# Nanobody substitutions against an ArnR1-like winged helix-turn-helix protein

Target, an ArnR1-like winged helix-turn-helix domain-containing protein from Myxococcia (possibly a single domain of it): MAASVDDQTARKGILKQLARNAGSVHIRELHEFSTLRFSRGHQEFSALMEGLVADGLVLYDGQVFHLTEEGQAACGGMLM

Starting nanobody (VHH): EVQLVESGGGLVQAGGSLRLSCVASGITISRNLKAWYRQPPGNERDWVATIFRKHIHYADSVKGRFTVSRDNAKNTLYLQMNSLEPEDTATYYCWDFRNDIWGQGTLVTVSS

Predicted structure:
């Protein structure tokens, strides 16, 4: 089992994953990514995603998390 | 013992207005991301709106007609529905992201 990853690293990983998928990932898939990559359960995942929403970097349309224009700009230096 | 309870549904004529309530217990209504969904008879559940802090987003089909708001003193989330159409007929649900819980729903029927 992977060791706990700090919030900044998990946050960047989530943004990078969204950028890799044309800016949009279904909540189920992103949750699974967070669990597998960062060992984060629902409580930690939801808190992290709420932080990204609060910062204006992502939005949630009821099924899919989308990068905003601000989120896309934040990811510009993270591509590959 | 976290619970969400919707109310305010009923029969209304097209063009009318209705305000739905979602009362929270065991959690604070404003603390976590909340959303409204609806399920039309015989159809899949559709997203209506999301609210978290100052961030509010609406489905295109309801934008300009529906408004989400909160009353923290009453621990209640509201959905104000104006200019109702028969296509808005559905059971309306509120949802809390952090706890992944749903209310029981409240039926809205819009007659032409």
């Amino acid at each position: 089992m992977a060791a706990s990853v700090d919030d900044q690293t998990a946050r960047k990983g989530i943004l990078k994953q969204l950028a890799r998928n044309a800016g949009s990932v279904h909540i189920r898939e992103l949750h699974e990514f967070s669990t597998l990559r960062f060992s984060r359960g629902h409580q930690e995942f939801s808190a992290l995603m709420e932080g990204l929403v609060a910062d204006g970097l992502v939005l949630y349309d009821g099924q899919v998390f989308h990068l905003t224009e601000e989120g896309q700009a934040a990811c510009g230096g993270m591509l590959m | 013992e976290v619970q969400l309870v919707e109310s305010g549904g009923g029969l209304v004529q097209a063009g009318g207005s209705l305000r739905l309530s979602c009362v929270a217990s065991g959690i604070t209504i404003s603390r976590n991301l909340k959303a409204w969904y609806r399920q039309p008879p015989g159809n899949e559940r559709d997203w209506v709106a999301t609210i978290f802090r100052k961030h509010i987003h609406y489905a295109d089909s309801v934008k300009g007609r529906f408004t989400v708001s909160r009353d923290n003193a009453k621990n209640t989330l509201y959905l104000q529905m104006n200019s109702l159409e028969p296509e808005d007929t559905a059971t309306y649900y509120c949802w809390d992201f952090r706890n992944d819980i749903w209310g029981q729903g409240t039926l809205v029927t819009v007659s032409s």

The site comprised helical target residues I27, H42, Q43, S46, A47, E50, V53 and A54, strand residues L59 and Y60, and loop residues G56, D61 and G62. The nanobody met it with all three CDRs and with framework residues Y37 and W47. Numbering runs sequentially along each chain, without an antibody scheme.

All structures and effects on binding described here were computed, not measured. Each candidate was built on, and compared with, the best design up to that point, called the working design.

## H57→L

Binder H57, in CDR2, lay against target L59. With leucine there, the candidate was predicted to bind more tightly and became the working design. L57 only grazed target L59 and Y60, and binder H55 lost its packing on target A54. A nonpolar side chain may suit this strand, but the contacts did not explain the gain.

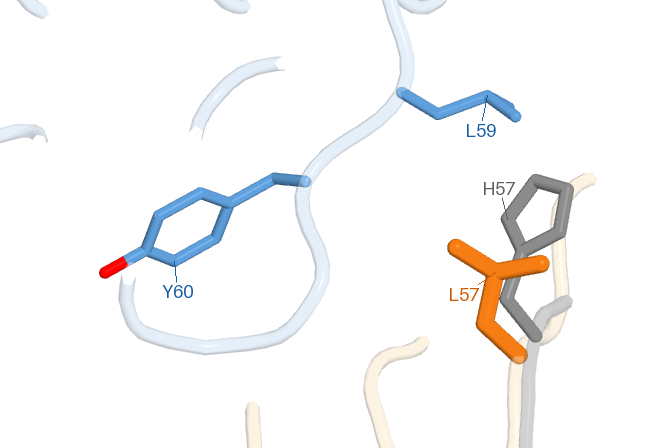
H57→L near target L59 and Y60, with the old side chain gray, the new one orange and target residues blue. Dashes in these pictures mark polar contacts in a single prediction; the discussion ignores those that don't recur across predictions.

## R98→D

In CDR3, R98 formed a salt bridge with target E50, hydrogen-bonded to S46 and packed on Q43 and A47, while its backbone bonded to H42 and Q43. Predicted binding was greatly reduced, and the substitution was dropped. No reliable binding arrangement emerged. Aspartate probably failed to span the helix surface and replaced attraction to E50 with repulsion.

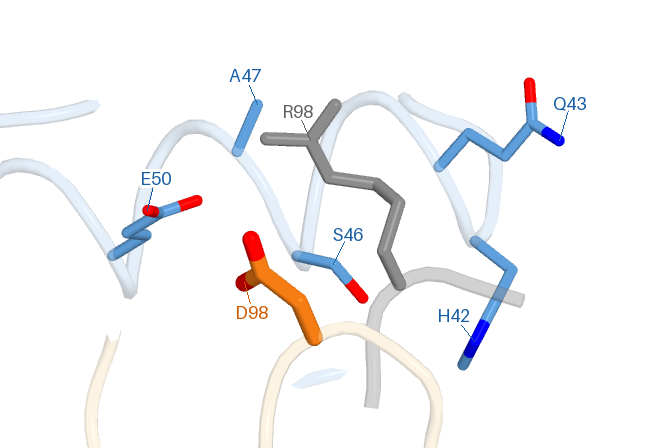
R98→D with target H42, Q43, S46, A47 and E50.

## L33→Y/T50→S

CDR1 residue L33 rested on target E50 and hydrogen-bonded to it through the main chain, while CDR2 residue T50 bonded to the backbone of target Y60. The candidate was predicted to bind far more weakly and was discarded. Its placement on the target was uncertain. Tyrosine's bulk or the loss of threonine's methyl group could have been responsible.

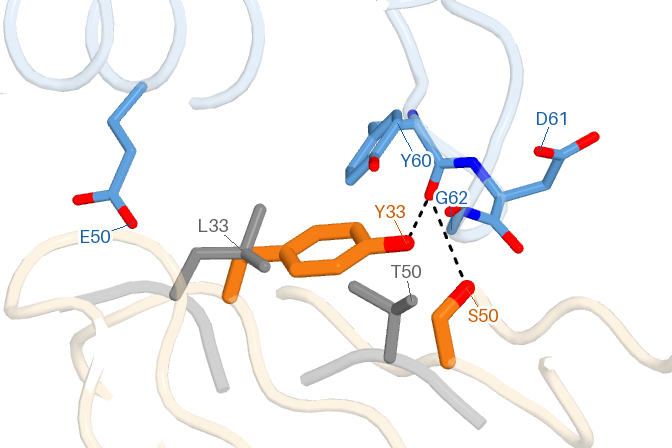
L33→Y/T50→S with target E50, Y60, D61 and G62.

## L33→R

Here only binder L33, which sat against target E50, was replaced. Predicted binding was sharply reduced, so leucine stayed. The complex could not be modelled with confidence. Although arginine can pair with glutamate, a long, charged side chain probably fitted poorly in a space bordered by nonpolar target residues such as M49, V53 and F65.

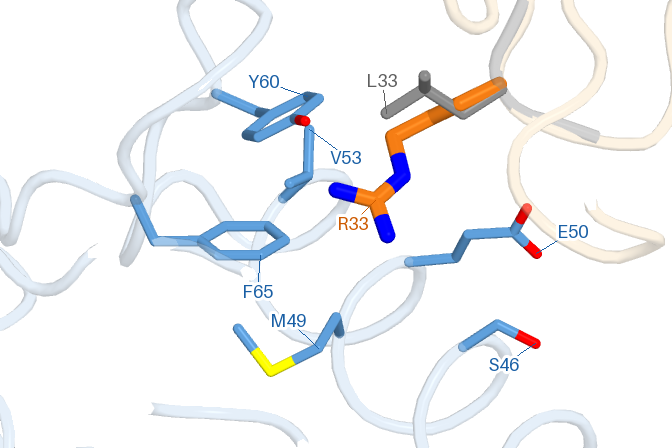
L33→R laid onto the earlier design's pose, with target S46, M49, E50, V53, Y60 and F65.

## N32→H/F97→L

N32 in CDR1 touched and hydrogen-bonded to target E50. F97 in CDR3 packed against target I27, H42, F45, S46, M49, E50 and F65, with a backbone bond to H42. Predicted binding was improved, and both substitutions entered the working design.

Binder H32 hardly reached E50, and L97 kept just the H42 backbone bond and packing on S46. Binder H55 regained target A54, while R98 lost its bond to S46. The sparser contacts did not account for the improvement, and neither substitution could be credited alone.

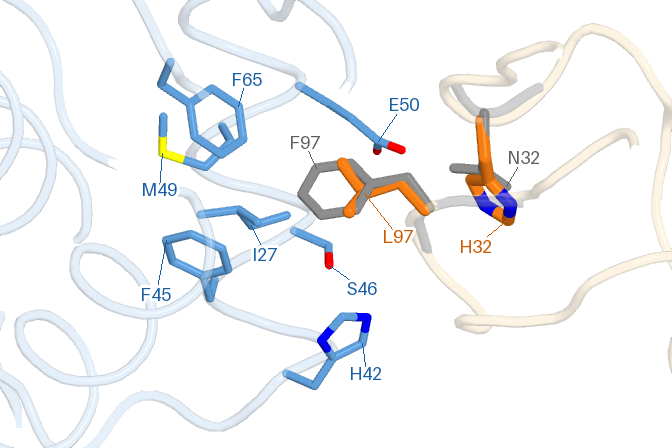
N32→H/F97→L with target I27, H42, F45, S46, M49, E50 and F65.

## R98→E

Binder R98 now lay along target Q43 and A47 and retained its salt bridge to E50. The glutamate candidate was predicted to bind more weakly and was not kept. E98 still touched Q43 but brought a negative charge close to E50. New hydrogen bonds, from binder H32 to target E50 and from the L97 backbone to target S46, apparently did not compensate. As with aspartate, charge reversal was the likely cause.

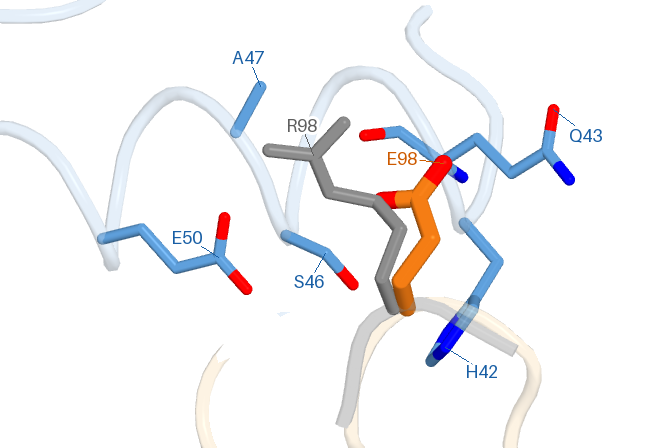
R98→E with target H42, Q43, S46, A47 and E50.

## L33→V/D100→E

Binder L33 contacted target E50, and D100, in CDR3, leaned on target H42. Together these substitutions left predicted binding much reduced, and neither was retained. No dependable pose was found. Valine is shorter than leucine and glutamate longer than aspartate, so either might have disturbed the fit.

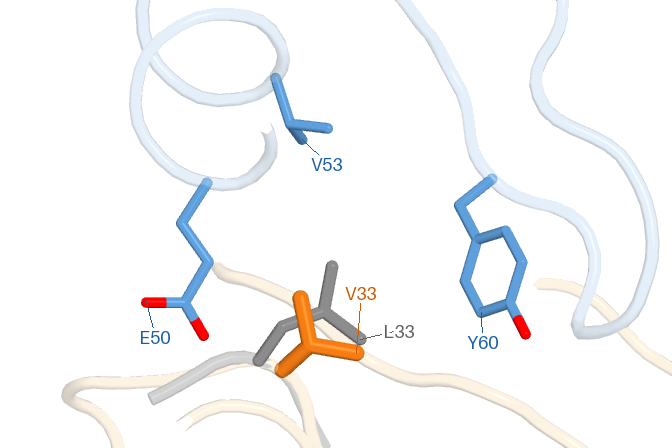
L33→V, from the L33→V/D100→E candidate, with target E50, V53 and Y60.

## L33→I/N99→K

Binder L33 packed on and backbone-bonded to target E50, whereas N99 in CDR3 only brushed target Q43. This candidate was predicted to bind much more weakly and was set aside. I33 nevertheless preserved both interactions, and K99 had no persistent target contact. Binder H32 and R98 even gained hydrogen bonds to target E50 and S46, respectively. The contacts left the loss unexplained, and either substitution could have caused it.

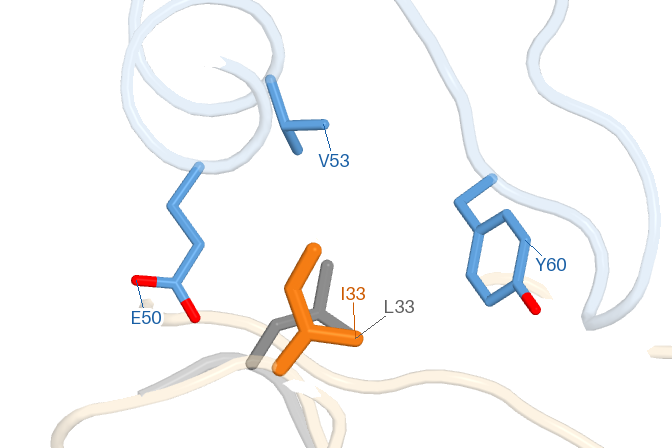
L33→I, from the L33→I/N99→K candidate, with target E50, V53 and Y60.

## F52→Y

The ring of F52, in CDR2, covered target E50, V53 and A54. Predicted binding was essentially unchanged with tyrosine, and the working design kept phenylalanine. Y52 covered the same residues, suggesting that the ring did the work and the hydroxyl added little.

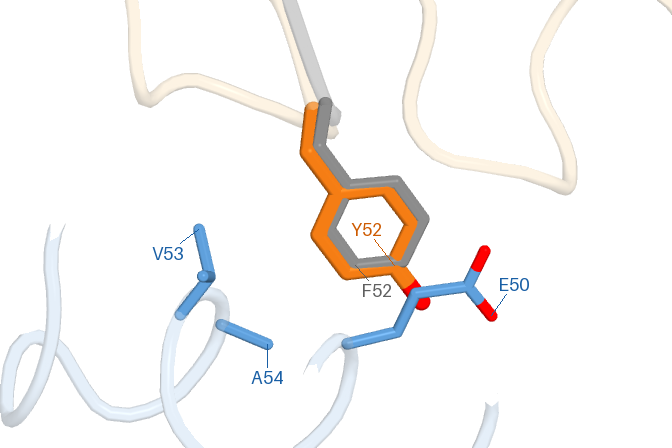
F52→Y with target E50, V53 and A54.

## I29→V/F52→Y

CDR1 residue I29 had no lasting contact with the target, while binder F52 lay on target E50, V53 and A54. The pair was predicted to bind about as tightly as the working design and was not adopted. V29 also made no stable contact and Y52 preserved the packing, so trimming position 29 appeared to matter little.

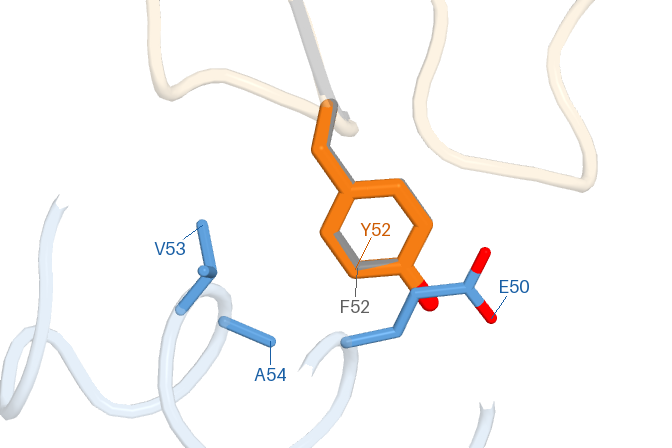
F52→Y, from the I29→V/F52→Y candidate, with target E50, V53 and A54.

## F52→D/D100→Y

Binder F52 spanned target E50, V53 and A54, and binder D100 touched target H42. Predicted binding was strongly reduced, and the working design stood.

Y100 still met H42, but D52 reached only V53. Nearby contacts shifted: binder L33 moved its packing from target E50 to V53, R53 left target A54, and H55 lost its bond to the V53 backbone. Binder H32 and H55 picked up target E50 and L59, respectively. Replacing a ring with an acid beside E50 plausibly hurt, though Y100 may have contributed.

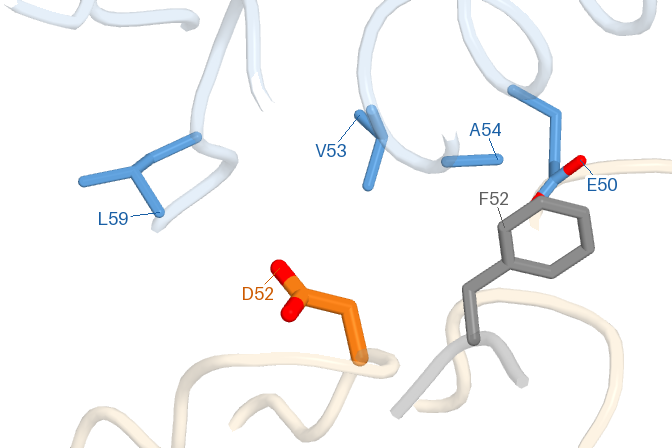
F52→D, from the F52→D/D100→Y candidate, with target E50, V53, A54 and L59.

## D100→N

Binder D100, resting against target H42, was exchanged for its neutral amide counterpart. Predicted binding was about the same, and aspartate was retained. N100 made the same contact, which suggested that the negative charge was dispensable.

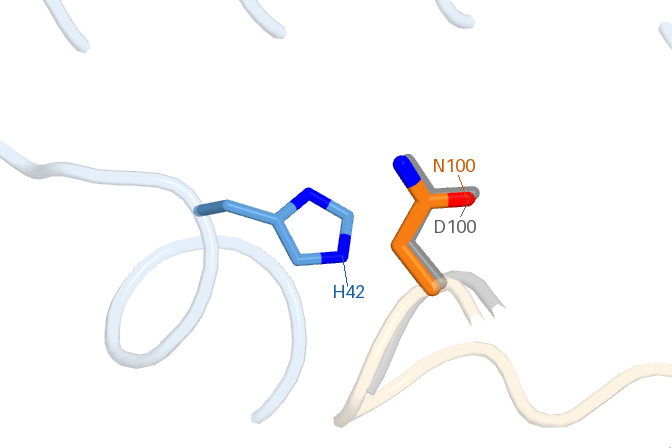
D100→N with target H42.

## F52→A

This substitution removed the binder ring that lay over target E50, V53 and A54. The candidate was predicted to bind more weakly and went no further. A52 touched only V53, and that target residue gained contact with binder L33 but lost its packing with H55. A methyl group was probably too small to cover this stretch of helix.

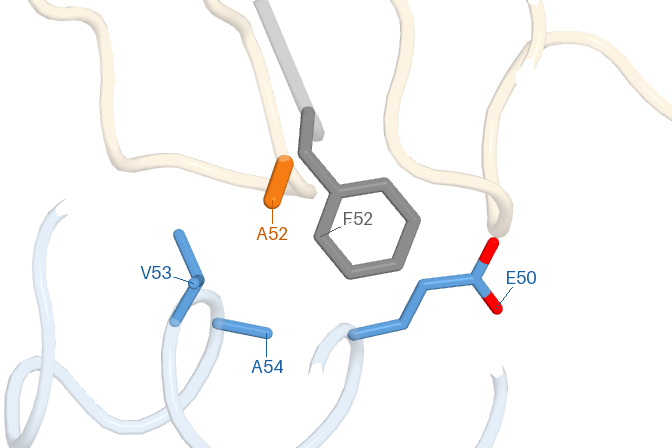
F52→A with target E50, V53 and A54.

## L33→K/L97→V

Binder L33 sat on target E50, while L97 packed on target S46 and bonded to H42 through its backbone. With both replaced, predicted binding was greatly reduced, and both leucines stayed. The candidate had no convincing pose. Lysine may have shared arginine's difficulty at position 33, but the effect of valine at 97 was not separated from it.

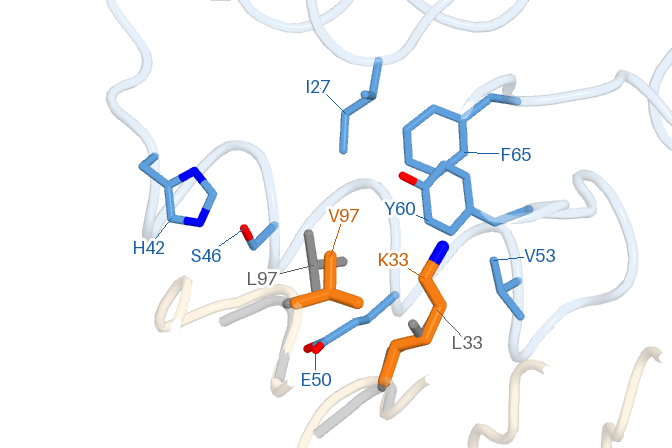
L33→K/L97→V laid onto the earlier design's pose, with target I27, H42, S46, E50, V53, Y60 and F65.

## F52→H

Binder F52 met target E50, V53 and A54 through packing alone. The histidine candidate was predicted to bind more tightly and became the working design. H52 kept that packing and added a hydrogen bond to the backbone of E50. Its ring likely supplied the coverage that alanine lacked, along with a polar group better placed than tyrosine's hydroxyl.

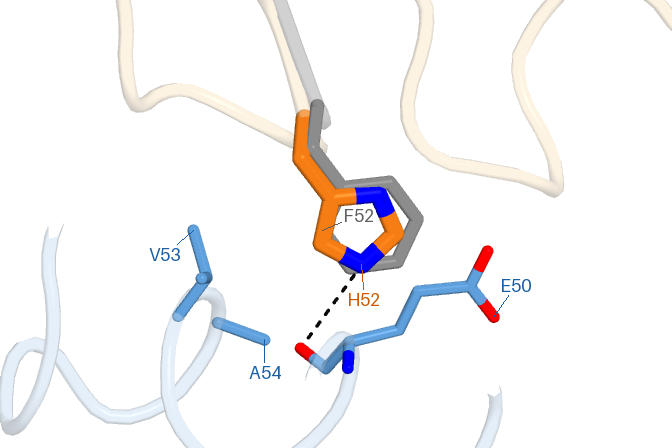
F52→H with target E50, V53 and A54.

## D100→K

Binder D100 still rested on target H42. Lysine at this position was predicted to bind far more weakly and was rejected. The nanobody could not be placed reliably. Since asparagine had been tolerated, the added length or positive charge was a likelier cause than the loss of the acid.

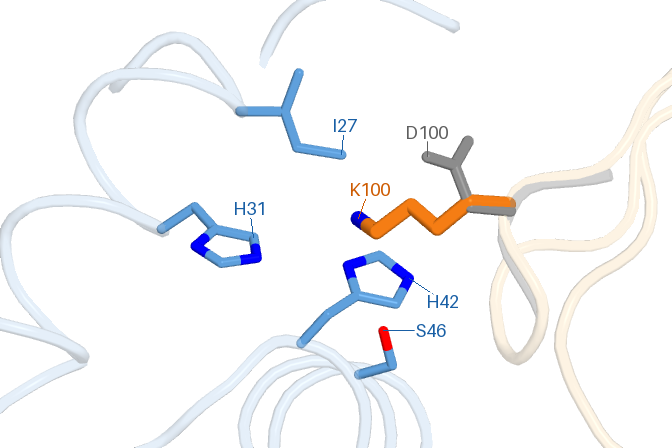
D100→K laid onto the earlier design's pose, with target I27, H31, H42 and S46.

## L57→R

By this stage binder L57 packed against target D61. Predicted binding was reduced with arginine, so leucine remained. R57 lay on target L59 instead and formed no salt bridge with D61. As with the original histidine, a more polar side chain seemed less suited here than leucine.

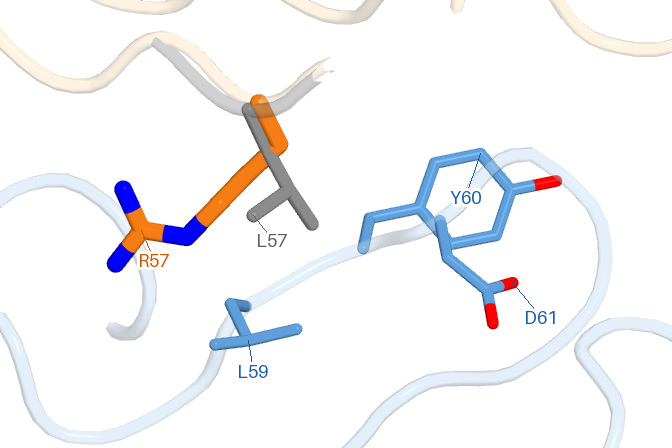
L57→R with target L59, Y60 and D61.

## Final design

The best design carried N32→H, F52→H, H57→L and F97→L. It was predicted to bind much more tightly than the starting nanobody, with a confidently modelled interface.

Final sequence: EVQLVESGGGLVQAGGSLRLSCVASGITISRHLKAWYRQPPGNERDWVATIHRKHILYADSVKGRFTVSRDNAKNTLYLQMNSLEPEDTATYYCWDLRNDIWGQGTLVTVSS

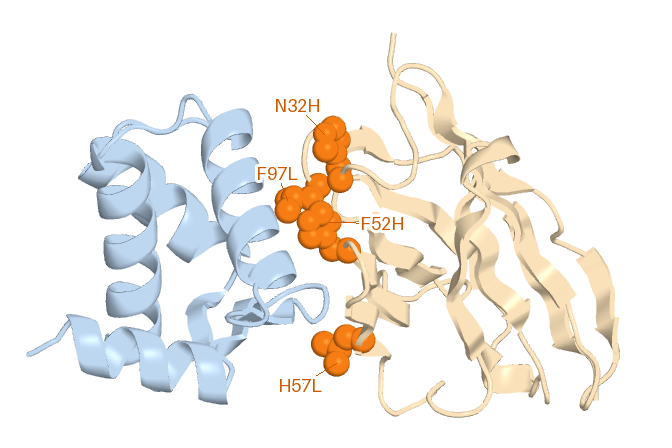
The whole final complex, with the target pale blue, the binder pale orange and side chains that differ from the start shown as orange spheres.

## What the target wants from a binder

The predictions favored a binder organized around target E50. Binder R98 supplied a long, positive side chain to pair with it, and L33 contributed packing and a backbone hydrogen bond. Position 52 favored a ring over target E50, V53 and A54, with histidine best among those tried. Leucine was preferred at 57, and H32 with L97 was favored as a pair. Position 100 accepted a short aspartate or asparagine beside target H42.

Binder R53 and H55 also contacted the helix around target A54, while Y37, W47, T50 and W95 held the target's Y60 to G62 segment. None of these was varied alone, so their requirements remained open.

The predictions argued against acids at 98, arginine at 33 or 57, alanine at 52 and lysine at 100. Every candidate that replaced L33 fared much worse, although only arginine was tested by itself. Positive charge was thus favored where it formed a salt bridge with E50, and adding it near an acidic target residue was not enough.